# Side-chain replacements in a nanobody against a Bacillaceae LXG domain-containing protein

A phenylalanine, the first of two in a row on a helix, stands out in the site considered here, its aromatic ring set among small, charged and aliphatic neighbours. The target is an LXG domain-containing protein from Bacillaceae, possibly a single domain of it, and the binder is a nanobody (VHH). Every structure and outcome below is computed, so the comparisons rest on predictions of the interface rather than on measured affinities.

Target sequence: MAQRLEQAEQQFLDNYKEFLQTIEEGIGSVAFFYREGFEENGDRLFTQMMEGFDSISTDSMTMLYVFSQKKELDAEMKAFYEKVEEAKRVQELPSIEEKMQRLTSEFMPAFQRWKILVDNVTD

Starting nanobody: QLQLVESGGGLVQAGGSLRLSCTASGSTKVMGWFRQGPGKEREFVASIYVSSGSTYYVDSVKGRFTISRDNAKNTLYLQMNSLKSEDTAVYYCAAVPSSSVNFKAHWGKGTRVTVSS

Numbering runs sequentially along each chain and follows no antibody scheme. Residues belong to the binder unless they are identified as the target's. A script chooses the replacements and makes them on the current lead, the best design so far.

## CDR2 and CDR3

Design 1 carries Y49D, in CDR2, and is predicted to bind more weakly than the starting nanobody. The replacement exchanges a large aromatic side chain for a short, negatively charged one. Neither molecule can be placed on the target with confidence, so there are no dependable contacts to explain the difference.

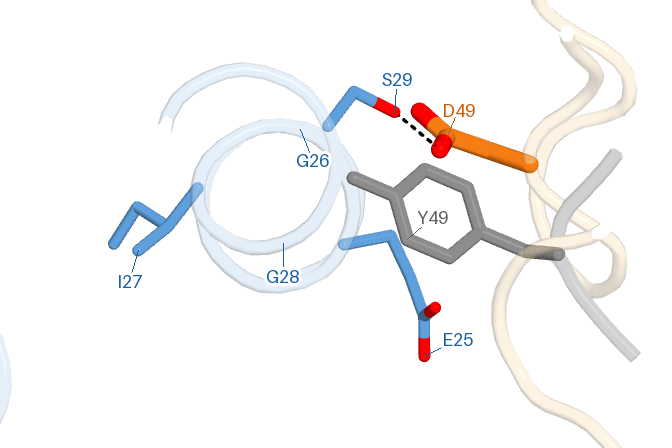
Y49D near target residues E25 to S29, with the old side chain in gray, the new one in orange and the target's residues in blue. In every panel, a dashed line is a polar contact in that particular model; some don't hold up in repeat predictions, and the text doesn't count them.

Design 2 makes N102W in CDR3 and comes out behind the start in the prediction. Tryptophan offers far more nonpolar surface than asparagine, but the binding geometry remains uncertain and gives no reason for the result.

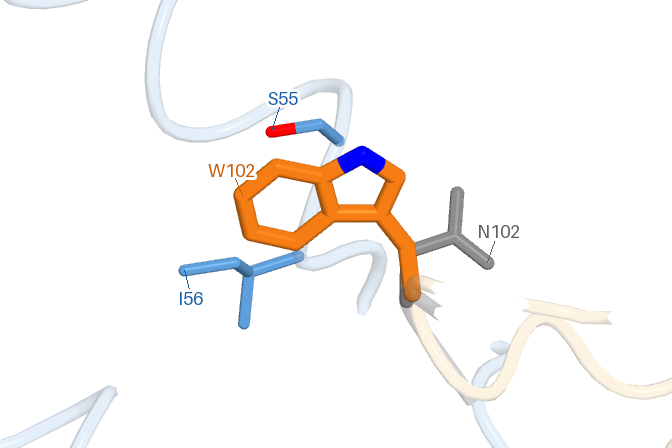
N102W with target S55 and I56, the old binder laid onto the new pose.

Design 3 combines Y49F+A94L, and predicted binding is weaker. The tyrosine loses its hydroxyl, while the small alanine at the base of CDR3 becomes a bulkier leucine. With both changes made together and no reliable pose, neither can be singled out.

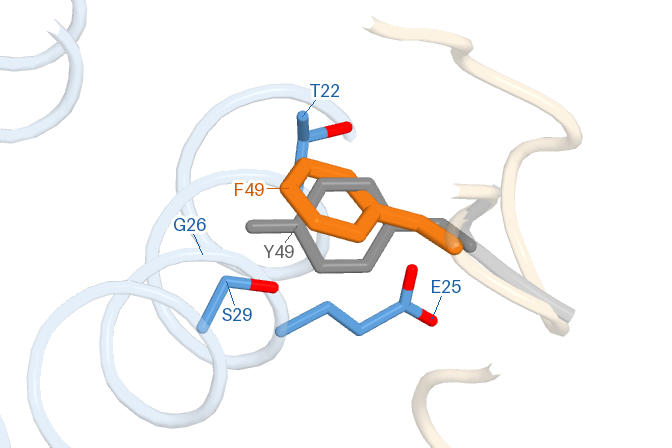
Y49F with target T22, E25, G26 and S29, the old binder laid onto the new pose.

Design 4 tries Y49F+S52D, a pairing that is expected to hurt. Here the loss of the hydroxyl comes with a negative charge further along CDR2. The nanobody still has no settled position on the target, so the cause is unresolved.

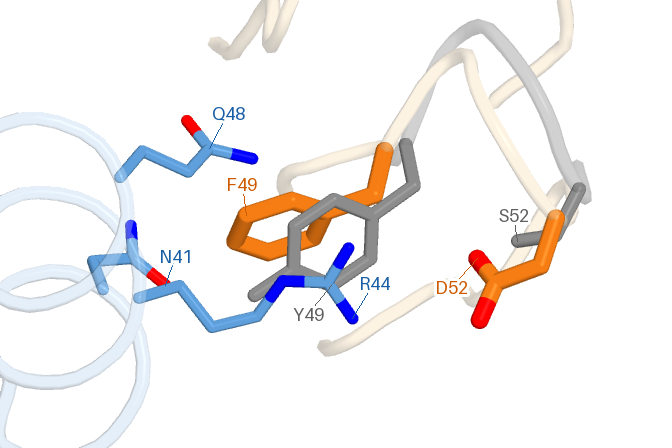
Y49F+S52D with target N41, R44 and Q48, the old binder laid onto the new pose.

Design 5 carries Y49H, and the modelled interaction gets weaker. Histidine keeps a flat ring but makes it smaller and more polar. Again the complex is too uncertain to interpret, and the starting nanobody remains the current lead.

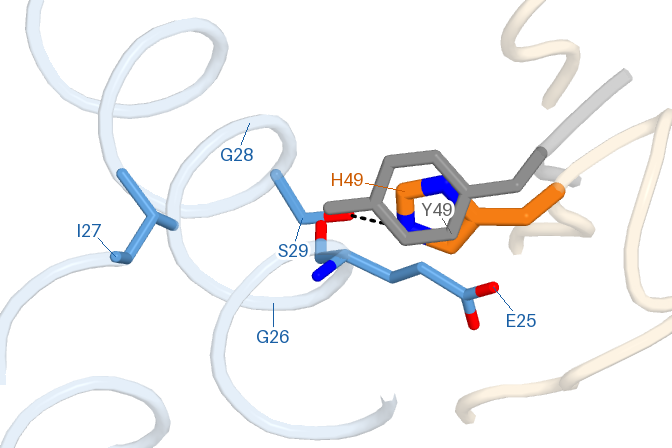
Y49H beside target residues E25 to S29.

Design 6 introduces M31I+N102D and is predicted to bind more tightly. Unlike the start, it adopts a pose reliable enough to describe. At the end of CDR1, a flexible methionine gives way to the stiffer I31, which makes no consistent contact with the target. In CDR3, D102 only grazes target R35. Attraction between these opposite charges may contribute, as may a change in the nanobody's own packing, but such sparse contacts explain little. Both replacements are carried forward.

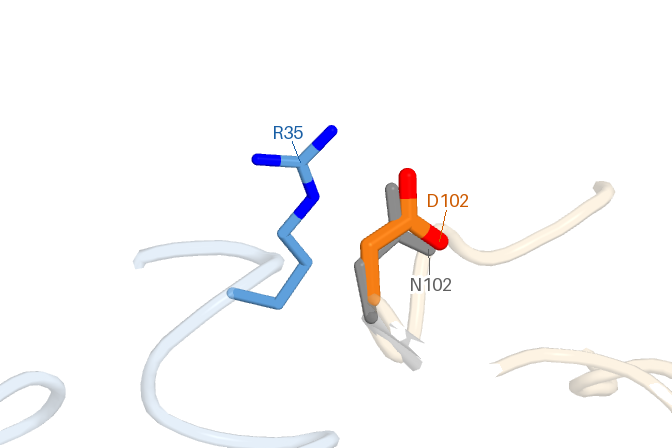
N102D beside target R35.

Design 7 makes F103M on this new lead, and predicted binding is far weaker. In the lead, the CDR3 ring of F103 rests against target G28, A31 and M108, whereas the methionine variant can no longer be positioned reliably. Glycine and alanine leave a shallow patch on a helix, and a broad, rigid ring probably covers it better than a flexible chain does. F103 stays.

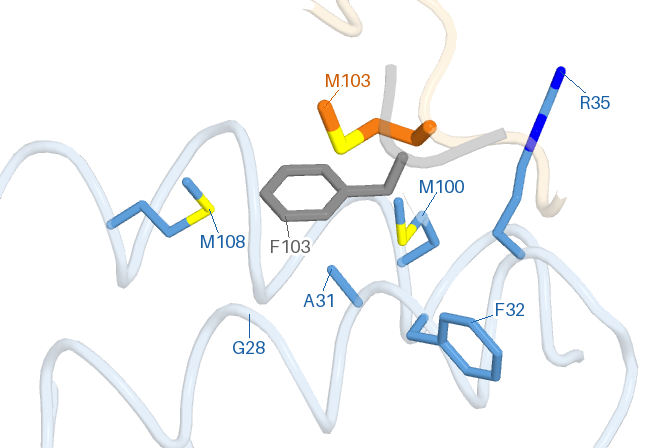
F103M with target G28, A31, F32 and M108 among the residues drawn, the variant laid onto the earlier design's pose.

## CDR1, CDR2 and the adjoining framework

Design 8 pairs K29Y+Y56E and comes out far ahead in the prediction. In CDR1, K29 has no lasting target contact, while Y29 lies against target E25. Just beyond CDR2, Y56 leans on target F33, whereas E56 forms a hydrogen bond with target N41 and sits against target R44 in a salt bridge. A carboxylate is a natural partner for that amide and that positive charge.

The interface also shifts elsewhere. I31 now meets target S29, F32 and F33, while V30 leaves target F32, S52 loses its hydrogen bond to target E25, and D59 gives up its salt bridge with target R44. The gain may come from either replacement or from this wider rearrangement, and both replacements enter the current lead.

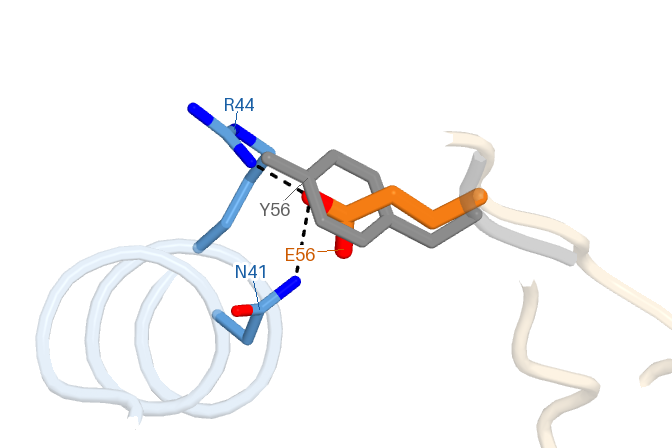
Y56E with target N41 and R44, the old binder laid onto the new pose.

Design 9 carries Y49I, and the modelled interaction gets stronger. The tyrosine makes a hydrogen bond to the backbone of target T22 and lies against target T22, G26, L45 and M49. Isoleucine instead sits against target E25 and L45. Nearby, S51 gains a hydrogen bond to target T22, although E56 loses its bond to target N41. A plausible reading is that a compact, β-branched side chain keeps the nonpolar contact while letting CDR2 settle more favorably against the helix. This design becomes the current lead.

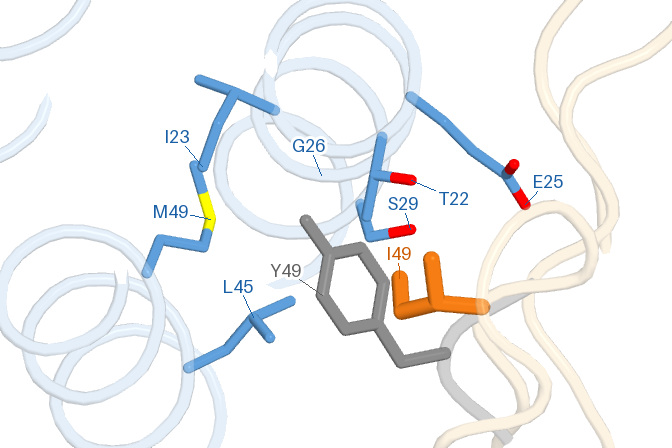
Y49I among target T22, E25, G26, L45 and M49.

Design 10 combines I49L+A94I and is predicted to bind far more weakly. Both positions keep their partners, target E25 and L45 for residue 49 and target F32 for residue 94. The losses appear elsewhere: I31 parts from target F33, A105 parts from target E36, and S51 loses a hydrogen bond to target E25. Altered branching at 49 or added bulk at 94 may nudge the surfaces out of register. Neither replacement is kept.

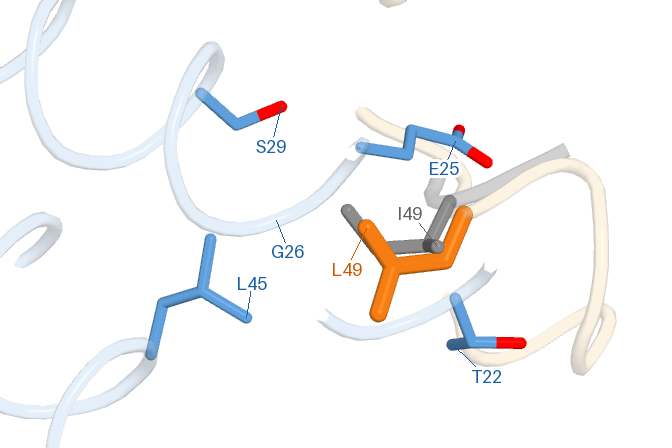
I49L with target T22, E25, G26, S29 and L45.

Design 11 makes S47G+S51Q, which is expected to hurt considerably. S47, just before CDR2, only brushes target F33, and glycine there has no stable contact. S51 forms hydrogen bonds with target T22 and E25, also reaching the latter through its backbone, while Q51 scarcely meets target E25. I49 trades target E25 for target F33, and the backbone of V50 loses its bond to target E25. The longer glutamine probably disrupts this close polar network, although added flexibility from glycine could contribute. The lead is unchanged.

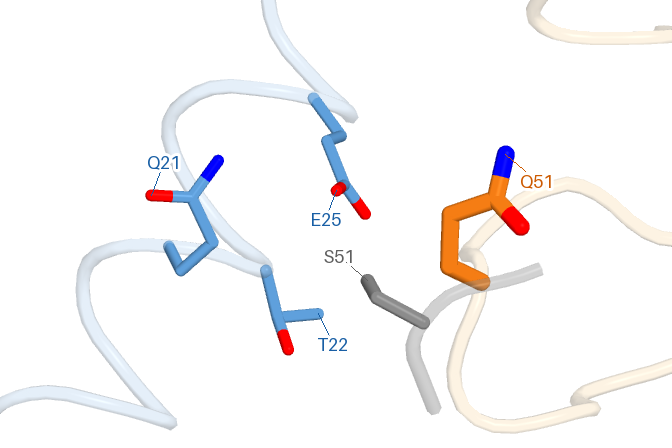
S51Q with target Q21, T22 and E25.

Design 12 introduces V30T+I48K and comes out behind in the prediction. Both original residues make only marginal contact with target E25, and neither successor engages the target consistently. S54 gains a hydrogen bond to target Q48, while S51 loses its bond to target T22. The direct contacts explain little, though putting polar side chains in place of nonpolar ones may disturb the packing that supports CDR1 and CDR2. The pair is dropped.

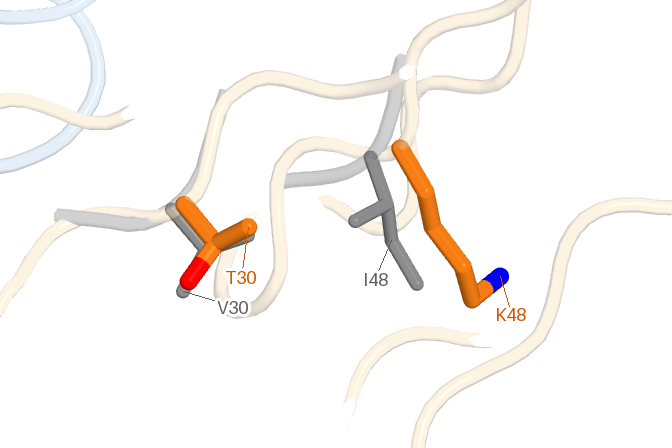
V30T+I48K, with no target residue close enough to be drawn.

## The loops along the target's helical face

Design 13 carries S52F+F103L, and predicted binding is weaker. Where S52 just reaches target T22, F52 spreads over target T22, I23, L45, Q48 and M49. L103 keeps target A31 and M108 but no longer covers target G28. Elsewhere, E56 regains its hydrogen bond to target N41 and S100 meets target I27, but I49 and the V50 backbone lose target E25, and S51 loses its bond to target T22. The added nonpolar contact apparently fails to offset the disturbed CDR2 network, the missing ring at 103, or both. The current lead stands.

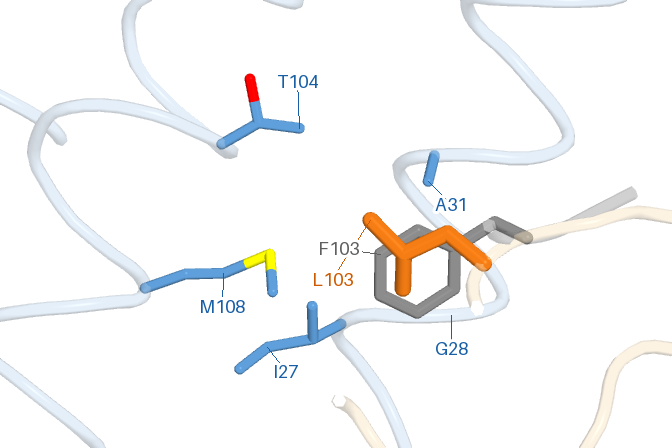
F103L with target I27, G28, A31, T104 and M108.

Design 14 pairs I49V+E56M and comes out about level in the prediction. Valine, β-branched like isoleucine, retains target E25 and L45. Methionine exchanges the salt bridge with target R44 for packing against target F33, N41 and R44, and S51 loses its hydrogen bond to target T22. This suggests that packing can stand in for the charge pair at 56, although opposing effects of the two replacements could also cancel. The lead keeps I49 and E56.

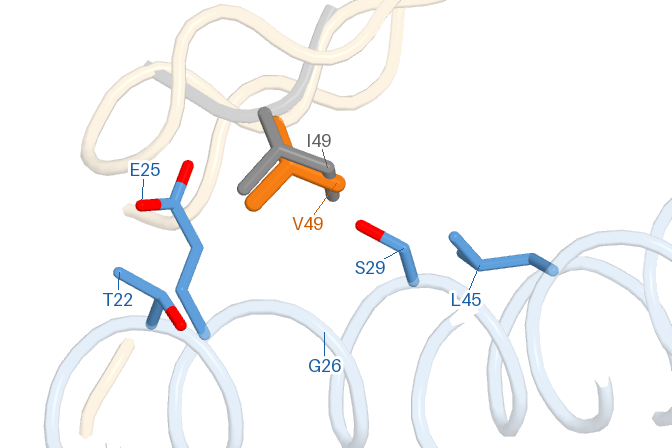
I49V with target T22, E25, G26, S29 and L45.

Design 15 makes V50I+A105V, and the modelled interaction gets much weaker. In the lead, V50 bonds to target E25 through its backbone, and A105 in CDR3 fits against target F32 and E36. With both side chains enlarged, no trustworthy pose remains. Crowding at one or both positions is a reasonable inference, but there are no new contacts to confirm it. Neither replacement is retained.

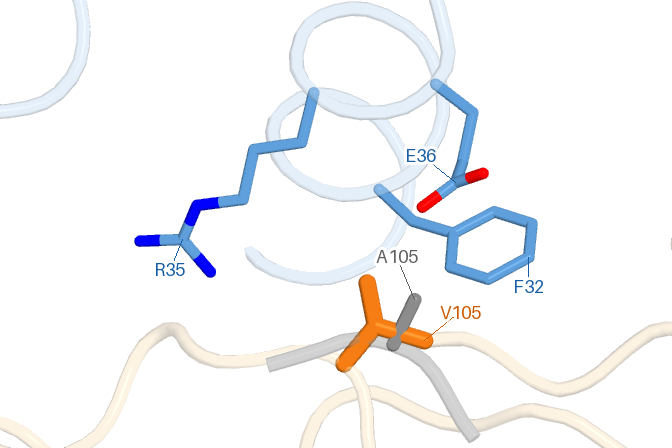
A105V with target F32, R35 and E36.

Design 16 combines I49F+E56Y and is predicted to bind more weakly. F49 keeps target E25 and L45 and extends to target T22 and G26. Y56 lies against target R44 but cannot form the glutamate's salt bridge. The ring at 49 may suit the site less well despite its wider reach, as the comparison of tyrosine with isoleucine suggests, and the lost charge pair may also matter. The lead stays as it is.

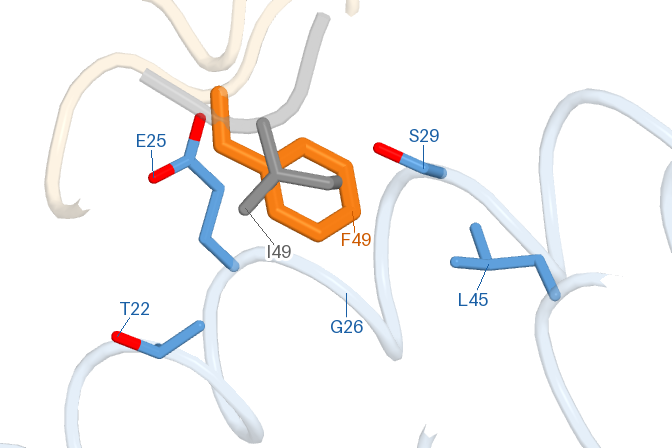
I49F with target T22, E25, G26, S29 and L45.

## The interface as a whole

The best design overall is design 9, which carries K29Y+M31I+Y49I+Y56E+N102D. It is predicted to bind far more tightly than the starting nanobody, and its interface is modelled with confidence.

Final nanobody: QLQLVESGGGLVQAGGSLRLSCTASGSTYVIGWFRQGPGKEREFVASIIVSSGSTEYVDSVKGRFTISRDNAKNTLYLQMNSLKSEDTAVYYCAAVPSSSVDFKAHWGKGTRVTVSS

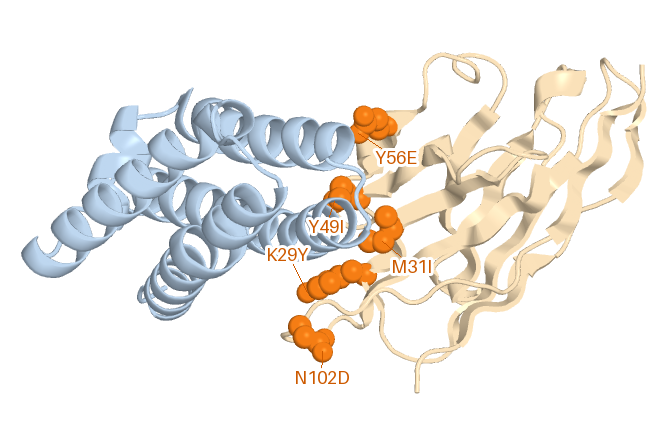
The whole final complex, with the target in pale blue, the binder in pale orange and the side chains that differ from the start as orange spheres.

The predictions favor a binder that covers target F32, F33 and F38 with a close-fitting nonpolar surface, supplied here by I31, F34, F44, A94, V96, A105 and W107. Next to this patch, they favor phenylalanine at 103, lying over target G28, A31 and M108. At its edge, W107 forms a hydrogen bond with target E36, and the D102 backbone does so with target R35.

Around target E25, the preferred arrangement has a compact, β-branched aliphatic residue at 49, a hydrogen bond from the V50 backbone, and a small hydroxyl side chain at 51 that also reaches target T22. Tyrosine at 29 and glutamate at 56 are favored as a pair, the latter facing target R44, although methionine at 56 does about as well when accompanied by valine at 49.

The clearest single change to avoid is exchanging the ring at 103 for a flexible chain. On the less direct evidence of paired replacements, the predictions also disfavor added bulk at 50, 51, 94 and 105, leucine or phenylalanine at 49, and polar side chains at 30 and 48. Across the site, they favor preserving the close fit and the hydrogen bonds around target E25 over adding large side chains that touch more of the target.